Biochemist: The target is the DUF4219 domain-containing protein from Ophiobolus disseminans.

Target sequence: MASSSALDDQVVSRASVILENQSDWKLWYSMKKQFATVKGVWEYCDPSTTKQPPTVDDEPLDTDSEGKWRKWEIKTNAQRSTLKAIGEVNLEIMRTVARSKLHLIADLLWRC

Starting antibody Fv, numbered sequentially along each chain: VH: DVQLQESGPGLVKPSQSLSLTCTVTGYSIKDVLGFNWIRQFPGNKLEWMGYISFEGNTSYNPSLKSRISITRDTSKNQFFLQLNSVTTEDTATYYCAIVTLDGFYWGQGTLVTVSA VL: DIVLTQSPTIMSVSPGEKVTLTCSASSSVNSFALYWYQQKPGSSPKVWIYSASELESGVPARFSGSGSGTSYSLTISSMEAEDAASYFCLQKRNGLMTFGGGTKLELK

Structural biologist: All the structures and binding effects we discuss are computed predictions, not measurements.

Biochemist: With H: marking heavy-chain residues, L: light-chain residues and no prefix the target's, the first design changes H:tyrosine 27 to leucine and L:tyrosine 50 to arginine. The tyrosines hydrogen-bond to Gln22 and lie against His103, respectively. Does it outperform the start, our initial reference?

Structural biologist: No, it is predicted to bind far worse, and the complex cannot be modelled reliably. Leucine lacks the hydroxyl and arginine the aromatic ring, so either could be responsible.

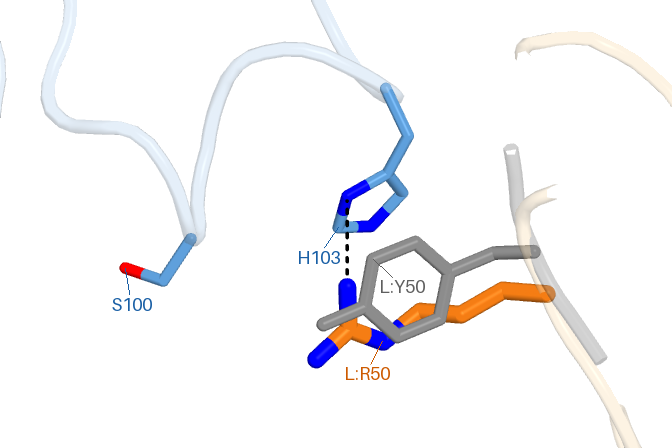
L:tyrosine 50 to arginine near Ser100 and His103, with the old side chain gray, the new one orange and target residues blue. Each close-up shows one of several predicted models, with close polar atoms joined by dashes; the discussion ignores those that don't recur across predictions.

Biochemist: H:Asp31 touches Gln22 and hydrogen-bonds to it through its backbone, while L:Ser51 grazes His103. Is binding lost with H:aspartate 31 to asparagine and L:serine 51 to arginine?

Structural biologist: Yes, predicted binding declines. The binder's placement is uncertain, so contacts offer no explanation.

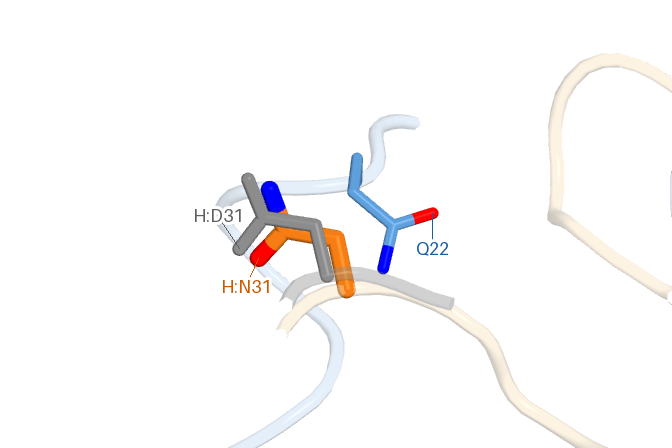
H:aspartate 31 to asparagine, beside Gln22.

Biochemist: What's the likely effect of H:glutamate 55 to isoleucine, H:threonine 58 to leucine and L:asparagine 94 to glutamate? H:Glu55 hydrogen-bonds to Tyr29, H:Thr58 has no lasting contact, and L:Asn94 brushes Gln52 and Asp107.

Structural biologist: Likely no real change, so the reference stays. H:Ile55 meets Pro47 and Ser48 instead of Tyr29, and the L:Glu94 backbone bonds to Asp107 while that of L:Gly95 lets go. Gains and losses may cancel.

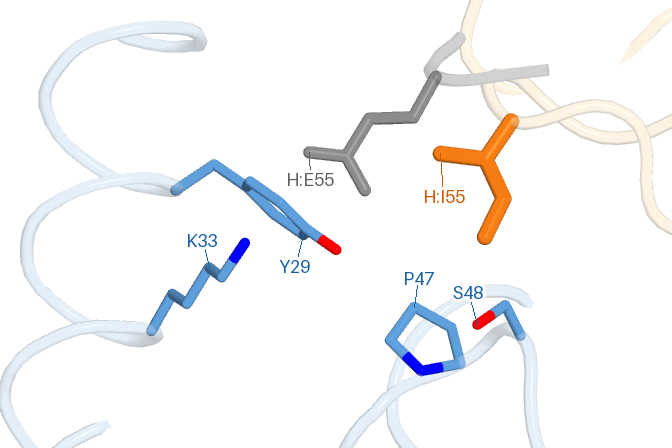
H:glutamate 55 to isoleucine, with Tyr29, Lys33, Pro47 and Ser48.

Biochemist: Take H:glutamate 55 to aspartate, at that Tyr29 contact, with L:tyrosine 35 to tryptophan. L:Tyr35 rests against His103, hydrogen-bonding to its side chain and backbone. Does this beat the reference?

Structural biologist: No, it is expected to underperform, and no dependable binding geometry emerges. Since H:Glu55 proved replaceable in the previous design, I suspect the bulky tryptophan, though aspartate's shorter reach could also matter.

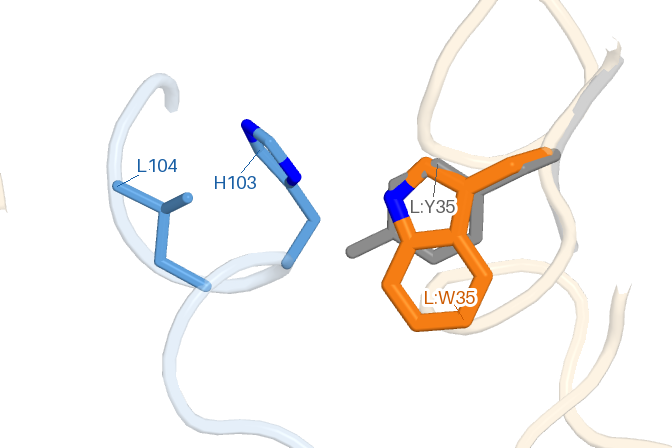
L:tyrosine 35 to tryptophan near His103 and Leu104, with the variant laid onto the earlier design's pose.

Biochemist: H:Tyr51 touches Leu108 and bonds to its backbone, H:Ser53 has no consistent partner, and H:Phe104 contacts Leu104. Is binding lost with H:tyrosine 51 to phenylalanine, H:serine 53 to phenylalanine and H:phenylalanine 104 to isoleucine?

Structural biologist: No, a gain is predicted, and this becomes the reference. H:Phe51 and H:Ile104 keep their leucine neighbours, H:Phe53 reaches Pro47 and Leu108, and H:Asn57 gains hydrogen bonds to Asp46 and Ser48. Covering more nonpolar surface may outweigh the hydrogen bonds surrendered, but no edit is isolated.

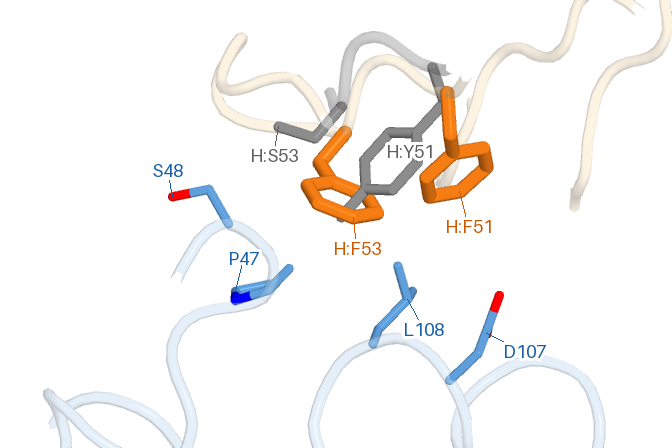
H:serine 53 to phenylalanine and H:tyrosine 51 to phenylalanine, with Pro47, Ser48, Asp107 and Leu108.

Biochemist: What should we expect from H:tyrosine 27 to serine and H:leucine 101 to tryptophan? H:Tyr27 bonds to Gln22, and H:Leu101 nestles among Leu19, Asn21, Gln22 and Lys101, its backbone bonding to the last two.

Structural biologist: Likely a loss in predicted binding. Tryptophan adds a bond to the Glu20 backbone, but Gln22 loses its hydrogen bonds from H:27, H:31 and H:101. That unravelling is a plausible cause.

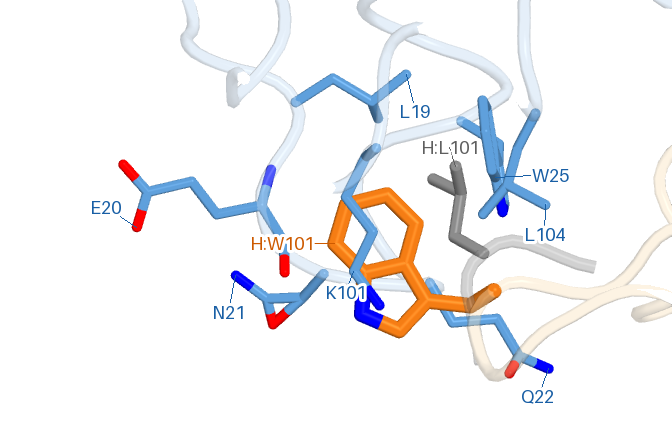
H:leucine 101 to tryptophan, with Leu19, Glu20, Asn21, Gln22 and Lys101.

Biochemist: Neither H:Gly34 nor L:Arg93 keeps in contact with the target. Does changing H:glycine 34 to phenylalanine and L:arginine 93 to serine outperform the reference?

Structural biologist: Yes, it does in the predictions, and we carry both edits forward. H:Phe34 lies against Pro47 and Asp107, while L:Ser93 stays out of contact. The ring probably fills space that glycine leaves empty, although removing the arginine may contribute.

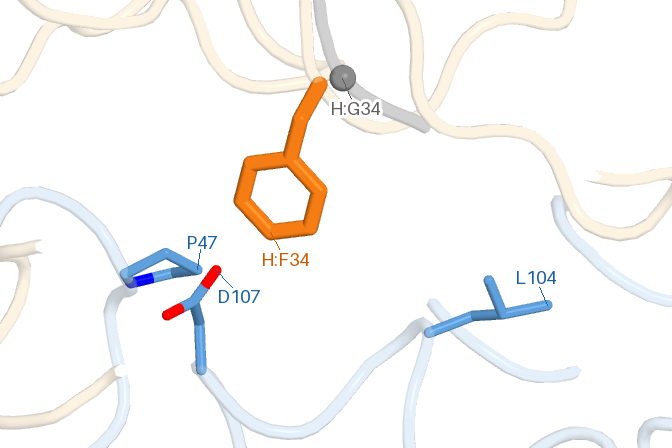
H:glycine 34 to phenylalanine, with Pro47, Leu104 and Asp107.

Biochemist: Does binding suffer with H:leucine 33 to glutamate, H:valine 99 to isoleucine and L:tyrosine 35 to phenylalanine? The old residues meet Trp25, Leu104 and His103, respectively.

Structural biologist: Yes, modelled binding declines. Those neighbours remain, and H:Glu33 even bonds to Gln22, but phenylalanine lacks the hydroxyl that holds His103. Placing a charge against Trp25 may also be costly.

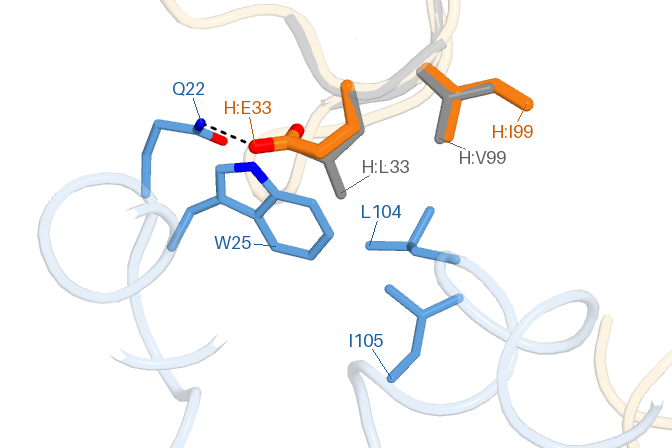
H:leucine 33 to glutamate and H:valine 99 to isoleucine, with Gln22, Trp25, Leu104 and Ile105.

Biochemist: H:Leu33 leans on Trp25, and H:Phe51 now on Pro47. What's the likely effect of H:leucine 33 to phenylalanine and H:phenylalanine 51 to tyrosine?

Structural biologist: A large loss is predicted. H:Phe33 additionally reaches Ile105 and H:Tyr51 bonds to the Pro47 backbone, yet H:Leu101 loses touch with Trp25. Crowding is possible, but the contacts hardly explain so large a drop.

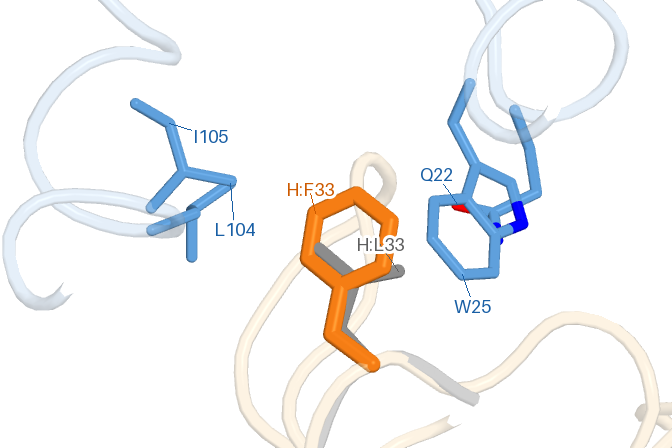
H:leucine 33 to phenylalanine, with Gln22, Trp25, Leu104 and Ile105.

Biochemist: What about H:leucine 33 to isoleucine and H:leucine 101 to isoleucine? Both leucines touch Trp25, and H:Leu101 also meets Leu19, Asn21, Gln22 and Lys101. Is this design predicted to bind better?

Structural biologist: No, it is computed to underperform. H:Ile33 adds Leu108, but H:Ile101 leaves Trp25, and the backbone bonds from H:31 and H:101 to Gln22 disappear. Isoleucine branches closer to the backbone, so shape may matter here as well as hydrophobicity.

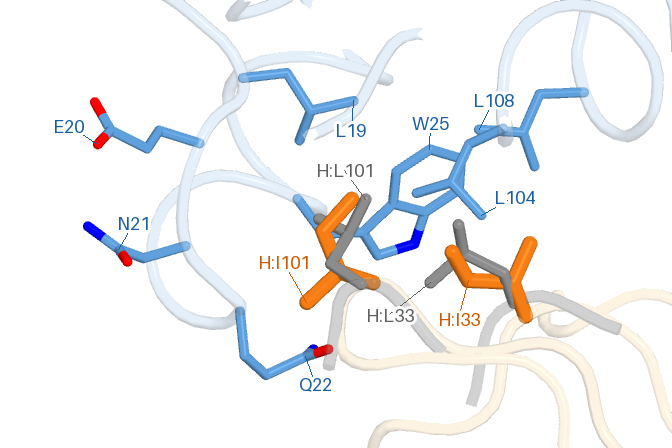
H:leucine 101 to isoleucine and H:leucine 33 to isoleucine, with Leu19, Asn21, Gln22, Trp25 and Leu108.

Biochemist: H:Phe54 spans Trp25, Lys26 and Tyr29, and the L:Asn94 backbone bonds to Arg111. Is binding lost with H:phenylalanine 54 to proline and L:asparagine 94 to glutamine?

Structural biologist: Yes, predicted binding falls sharply. Proline only skims Trp25, L:Gln94 disengages, and the bond from H:Glu55 to Tyr29 goes. Proline probably leaves this helix face uncovered and may distort the binder's loop.

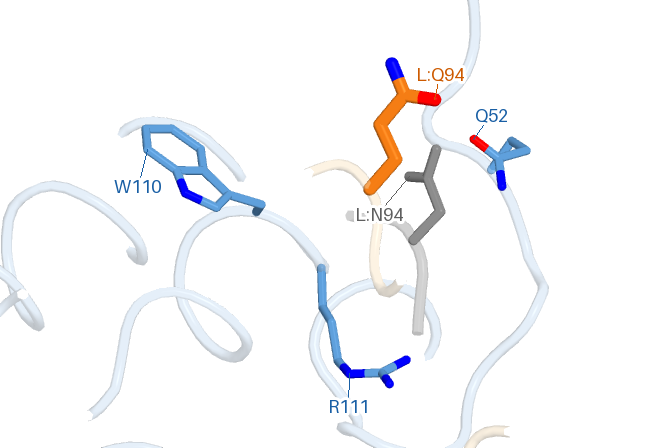
L:asparagine 94 to glutamine, with Gln52, Trp110 and Arg111.

Biochemist: What's the likely effect of H:phenylalanine 34 to leucine, H:glutamate 55 to arginine and H:leucine 101 to arginine? H:Phe34 covers Pro47 and Asp107, H:Glu55 holds Tyr29 and forms a salt bridge with Lys33, and H:Leu101 sits by Gln22 and Lys101.

Structural biologist: A severe loss is expected, with no trustworthy model of the complex. Both arginines would bring positive charge near target lysines, so repulsion is a reasonable guess.

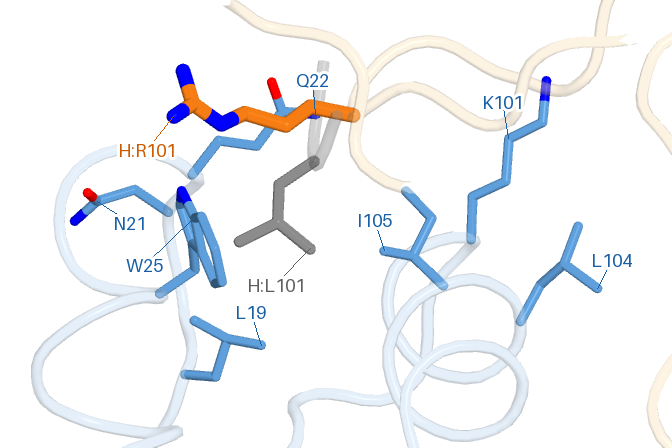
H:leucine 101 to arginine, with Leu19, Asn21, Gln22, Trp25 and Lys101.

Biochemist: L:Lys92 now just brushes His103 and Asp107, and L:Gly95 grazes Pro47 and Arg111. Does changing L:lysine 92 to arginine and L:glycine 95 to phenylalanine outperform the reference?

Structural biologist: Yes, it is predicted to, making it the new reference. L:Arg92 forms a salt bridge with Asp107 and hydrogen-bonds to the His103 and Leu104 backbones, while L:Phe95 settles against Thr49 and Trp110. Arginine's broad tip can serve several acceptors at once and the ring adds buried surface, so both may help.

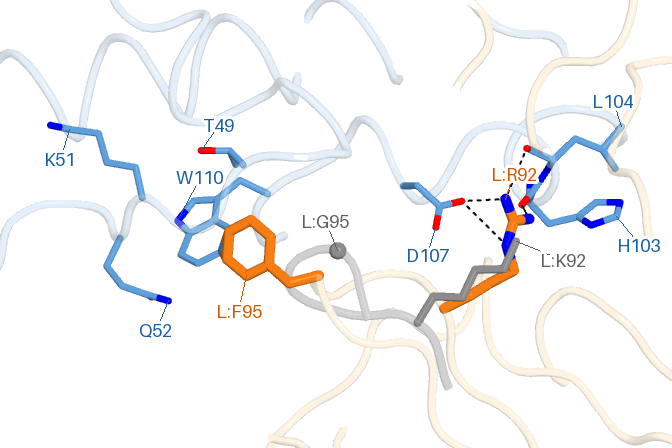
L:lysine 92 to arginine and L:glycine 95 to phenylalanine, with Thr49, His103, Leu104, Asp107 and Trp110.

Biochemist: Is binding lost with H:phenylalanine 34 to leucine and H:serine 59 to isoleucine? The ring still covers Pro47 and Asp107, and the serine lightly touches Pro47 and Ser48.

Structural biologist: Yes, it is expected to decline. H:Ile59 gains closer contact with Ser48, but H:Leu34 scarcely reaches Asp107, and both it and H:Phe51 lose Pro47. Leucine may be too small for this space.

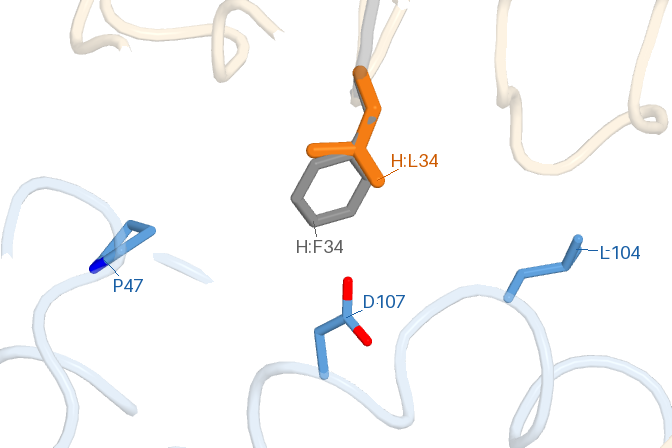
H:phenylalanine 34 to leucine, with Pro47, Leu104 and Asp107.

Biochemist: H:Phe54 lies across Trp25, Lys26 and Tyr29, H:Thr58 skims Ser48, and L:Asn30 has no regular partner. What's the likely effect of H:phenylalanine 54 to leucine, H:threonine 58 to leucine and L:asparagine 30 to isoleucine?

Structural biologist: Likely a drop in predicted binding. L:Ile30 finds Trp110, but H:Leu54 misses Lys26, H:Leu58 makes no lasting contact, and H:Phe34 and H:Phe51 slip off Pro47. Together with the proline design, this suggests H:54 benefits from a broad ring.

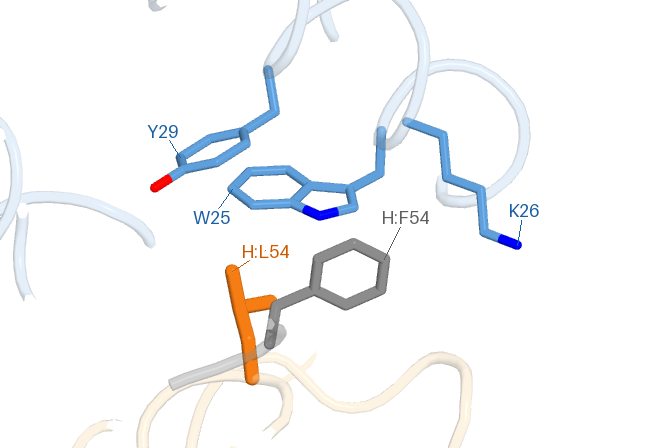
H:phenylalanine 54 to leucine, with Trp25, Lys26 and Tyr29.

Biochemist: Consider H:serine 59 to valine, H:valine 99 to isoleucine and L:arginine 92 to lysine. The serine grazes Pro47 and Ser48, the valine meets Leu104, and the arginine holds Asp107 and the nearby backbone. Does this beat the reference?

Structural biologist: No, modelled binding is weaker. H:Val59 only brushes Pro47 and H:Ile99 keeps Leu104, while L:Lys92 touches Asp107 without the salt bridge or backbone bonds. Positive charge alone seems insufficient, although H:Phe34 and H:Phe51 also lose contacts.

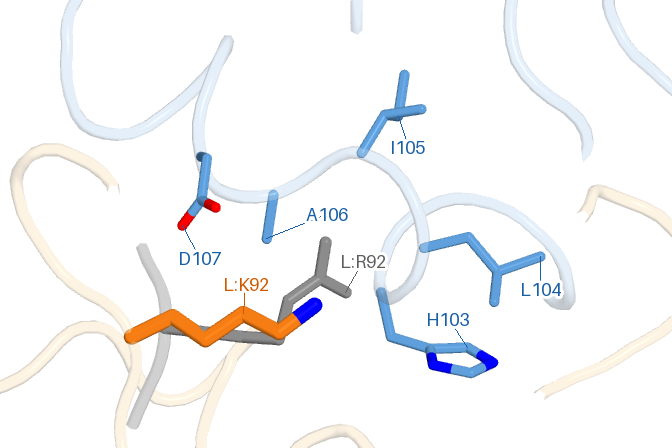
L:arginine 92 to lysine, with His103, Leu104 and Asp107.

Biochemist: H:Gly103 lightly touches Leu104, L:Ala33 grazes Ala106, and L:Ser93 stays clear. Is binding lost with H:glycine 103 to glutamate, L:alanine 33 to arginine and L:serine 93 to alanine?

Structural biologist: Yes, predicted binding drops steeply. L:Arg33 reaches Ala106 and Trp110, but the other new residues find no partner, H:Phe34 loses Pro47 and Asp107, and L:Tyr35 loses its bond to the His103 side chain. Large charged residues in place of small ones may shift the whole fit.

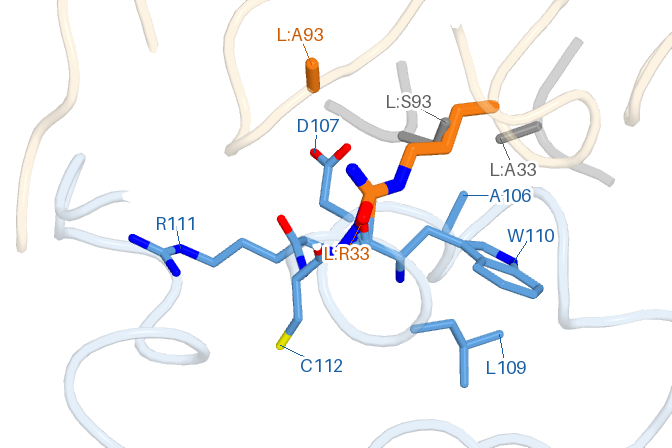
L:alanine 33 to arginine and L:serine 93 to alanine, with Ala106, Asp107 and Trp110.

Biochemist: Which design comes out best overall?

Structural biologist: The one carrying H:Phe34, H:Phe51, H:Phe53, H:Ile104, L:Arg92, L:Ser93 and L:Phe95. It is predicted to bind far better than the start, with a confidently modelled interface.

Final sequence: VH: DVQLQESGPGLVKPSQSLSLTCTVTGYSIKDVLFFNWIRQFPGNKLEWMGFIFFEGNTSYNPSLKSRISITRDTSKNQFFLQLNSVTTEDTATYYCAIVTLDGIYWGQGTLVTVSA VL: DIVLTQSPTIMSVSPGEKVTLTCSASSSVNSFALYWYQQKPGSSPKVWIYSASELESGVPARFSGSGSGTSYSLTISSMEAEDAASYFCLQRSNFLMTFGGGTKLELK

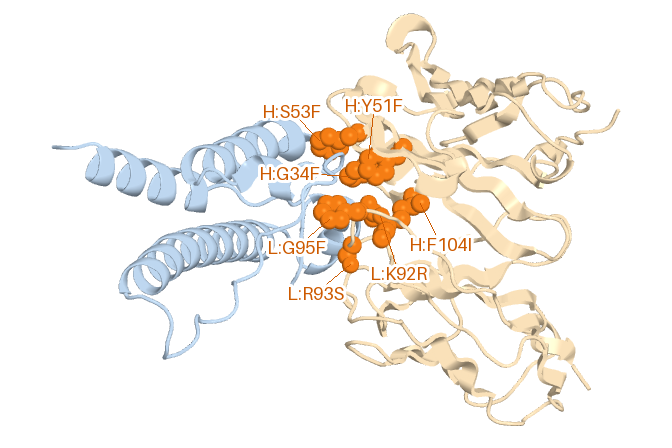
The whole final complex, with the target pale blue, the binder pale orange and side chains that differ from the start as orange spheres.

Biochemist: So what does this target want from a binder?

Structural biologist: The predictions favor broad aromatic cover: phenylalanines at H:34, H:51 and H:53 around Pro47, at H:54 across Trp25 and Tyr29, and at L:95 against Thr49 and Trp110. They favor leucines at H:33 and H:101 beside Trp25, with aliphatic H:Val99 and H:Ile104 against Leu104.

The favored polar anchors are H:Tyr27 and the H:31 and H:101 backbones at Gln22, L:Tyr35 at His103 with L:Tyr50 alongside, and L:Arg92 at Asp107.

Because the edits come in groups, individual credit stays uncertain. Still, the predictions argue against shrinking the rings at H:34 and H:54, disturbing the Gln22 and His103 hydrogen bonds, placing arginines near Lys33 and Lys101, or forcing large charged residues into H:103 and L:33.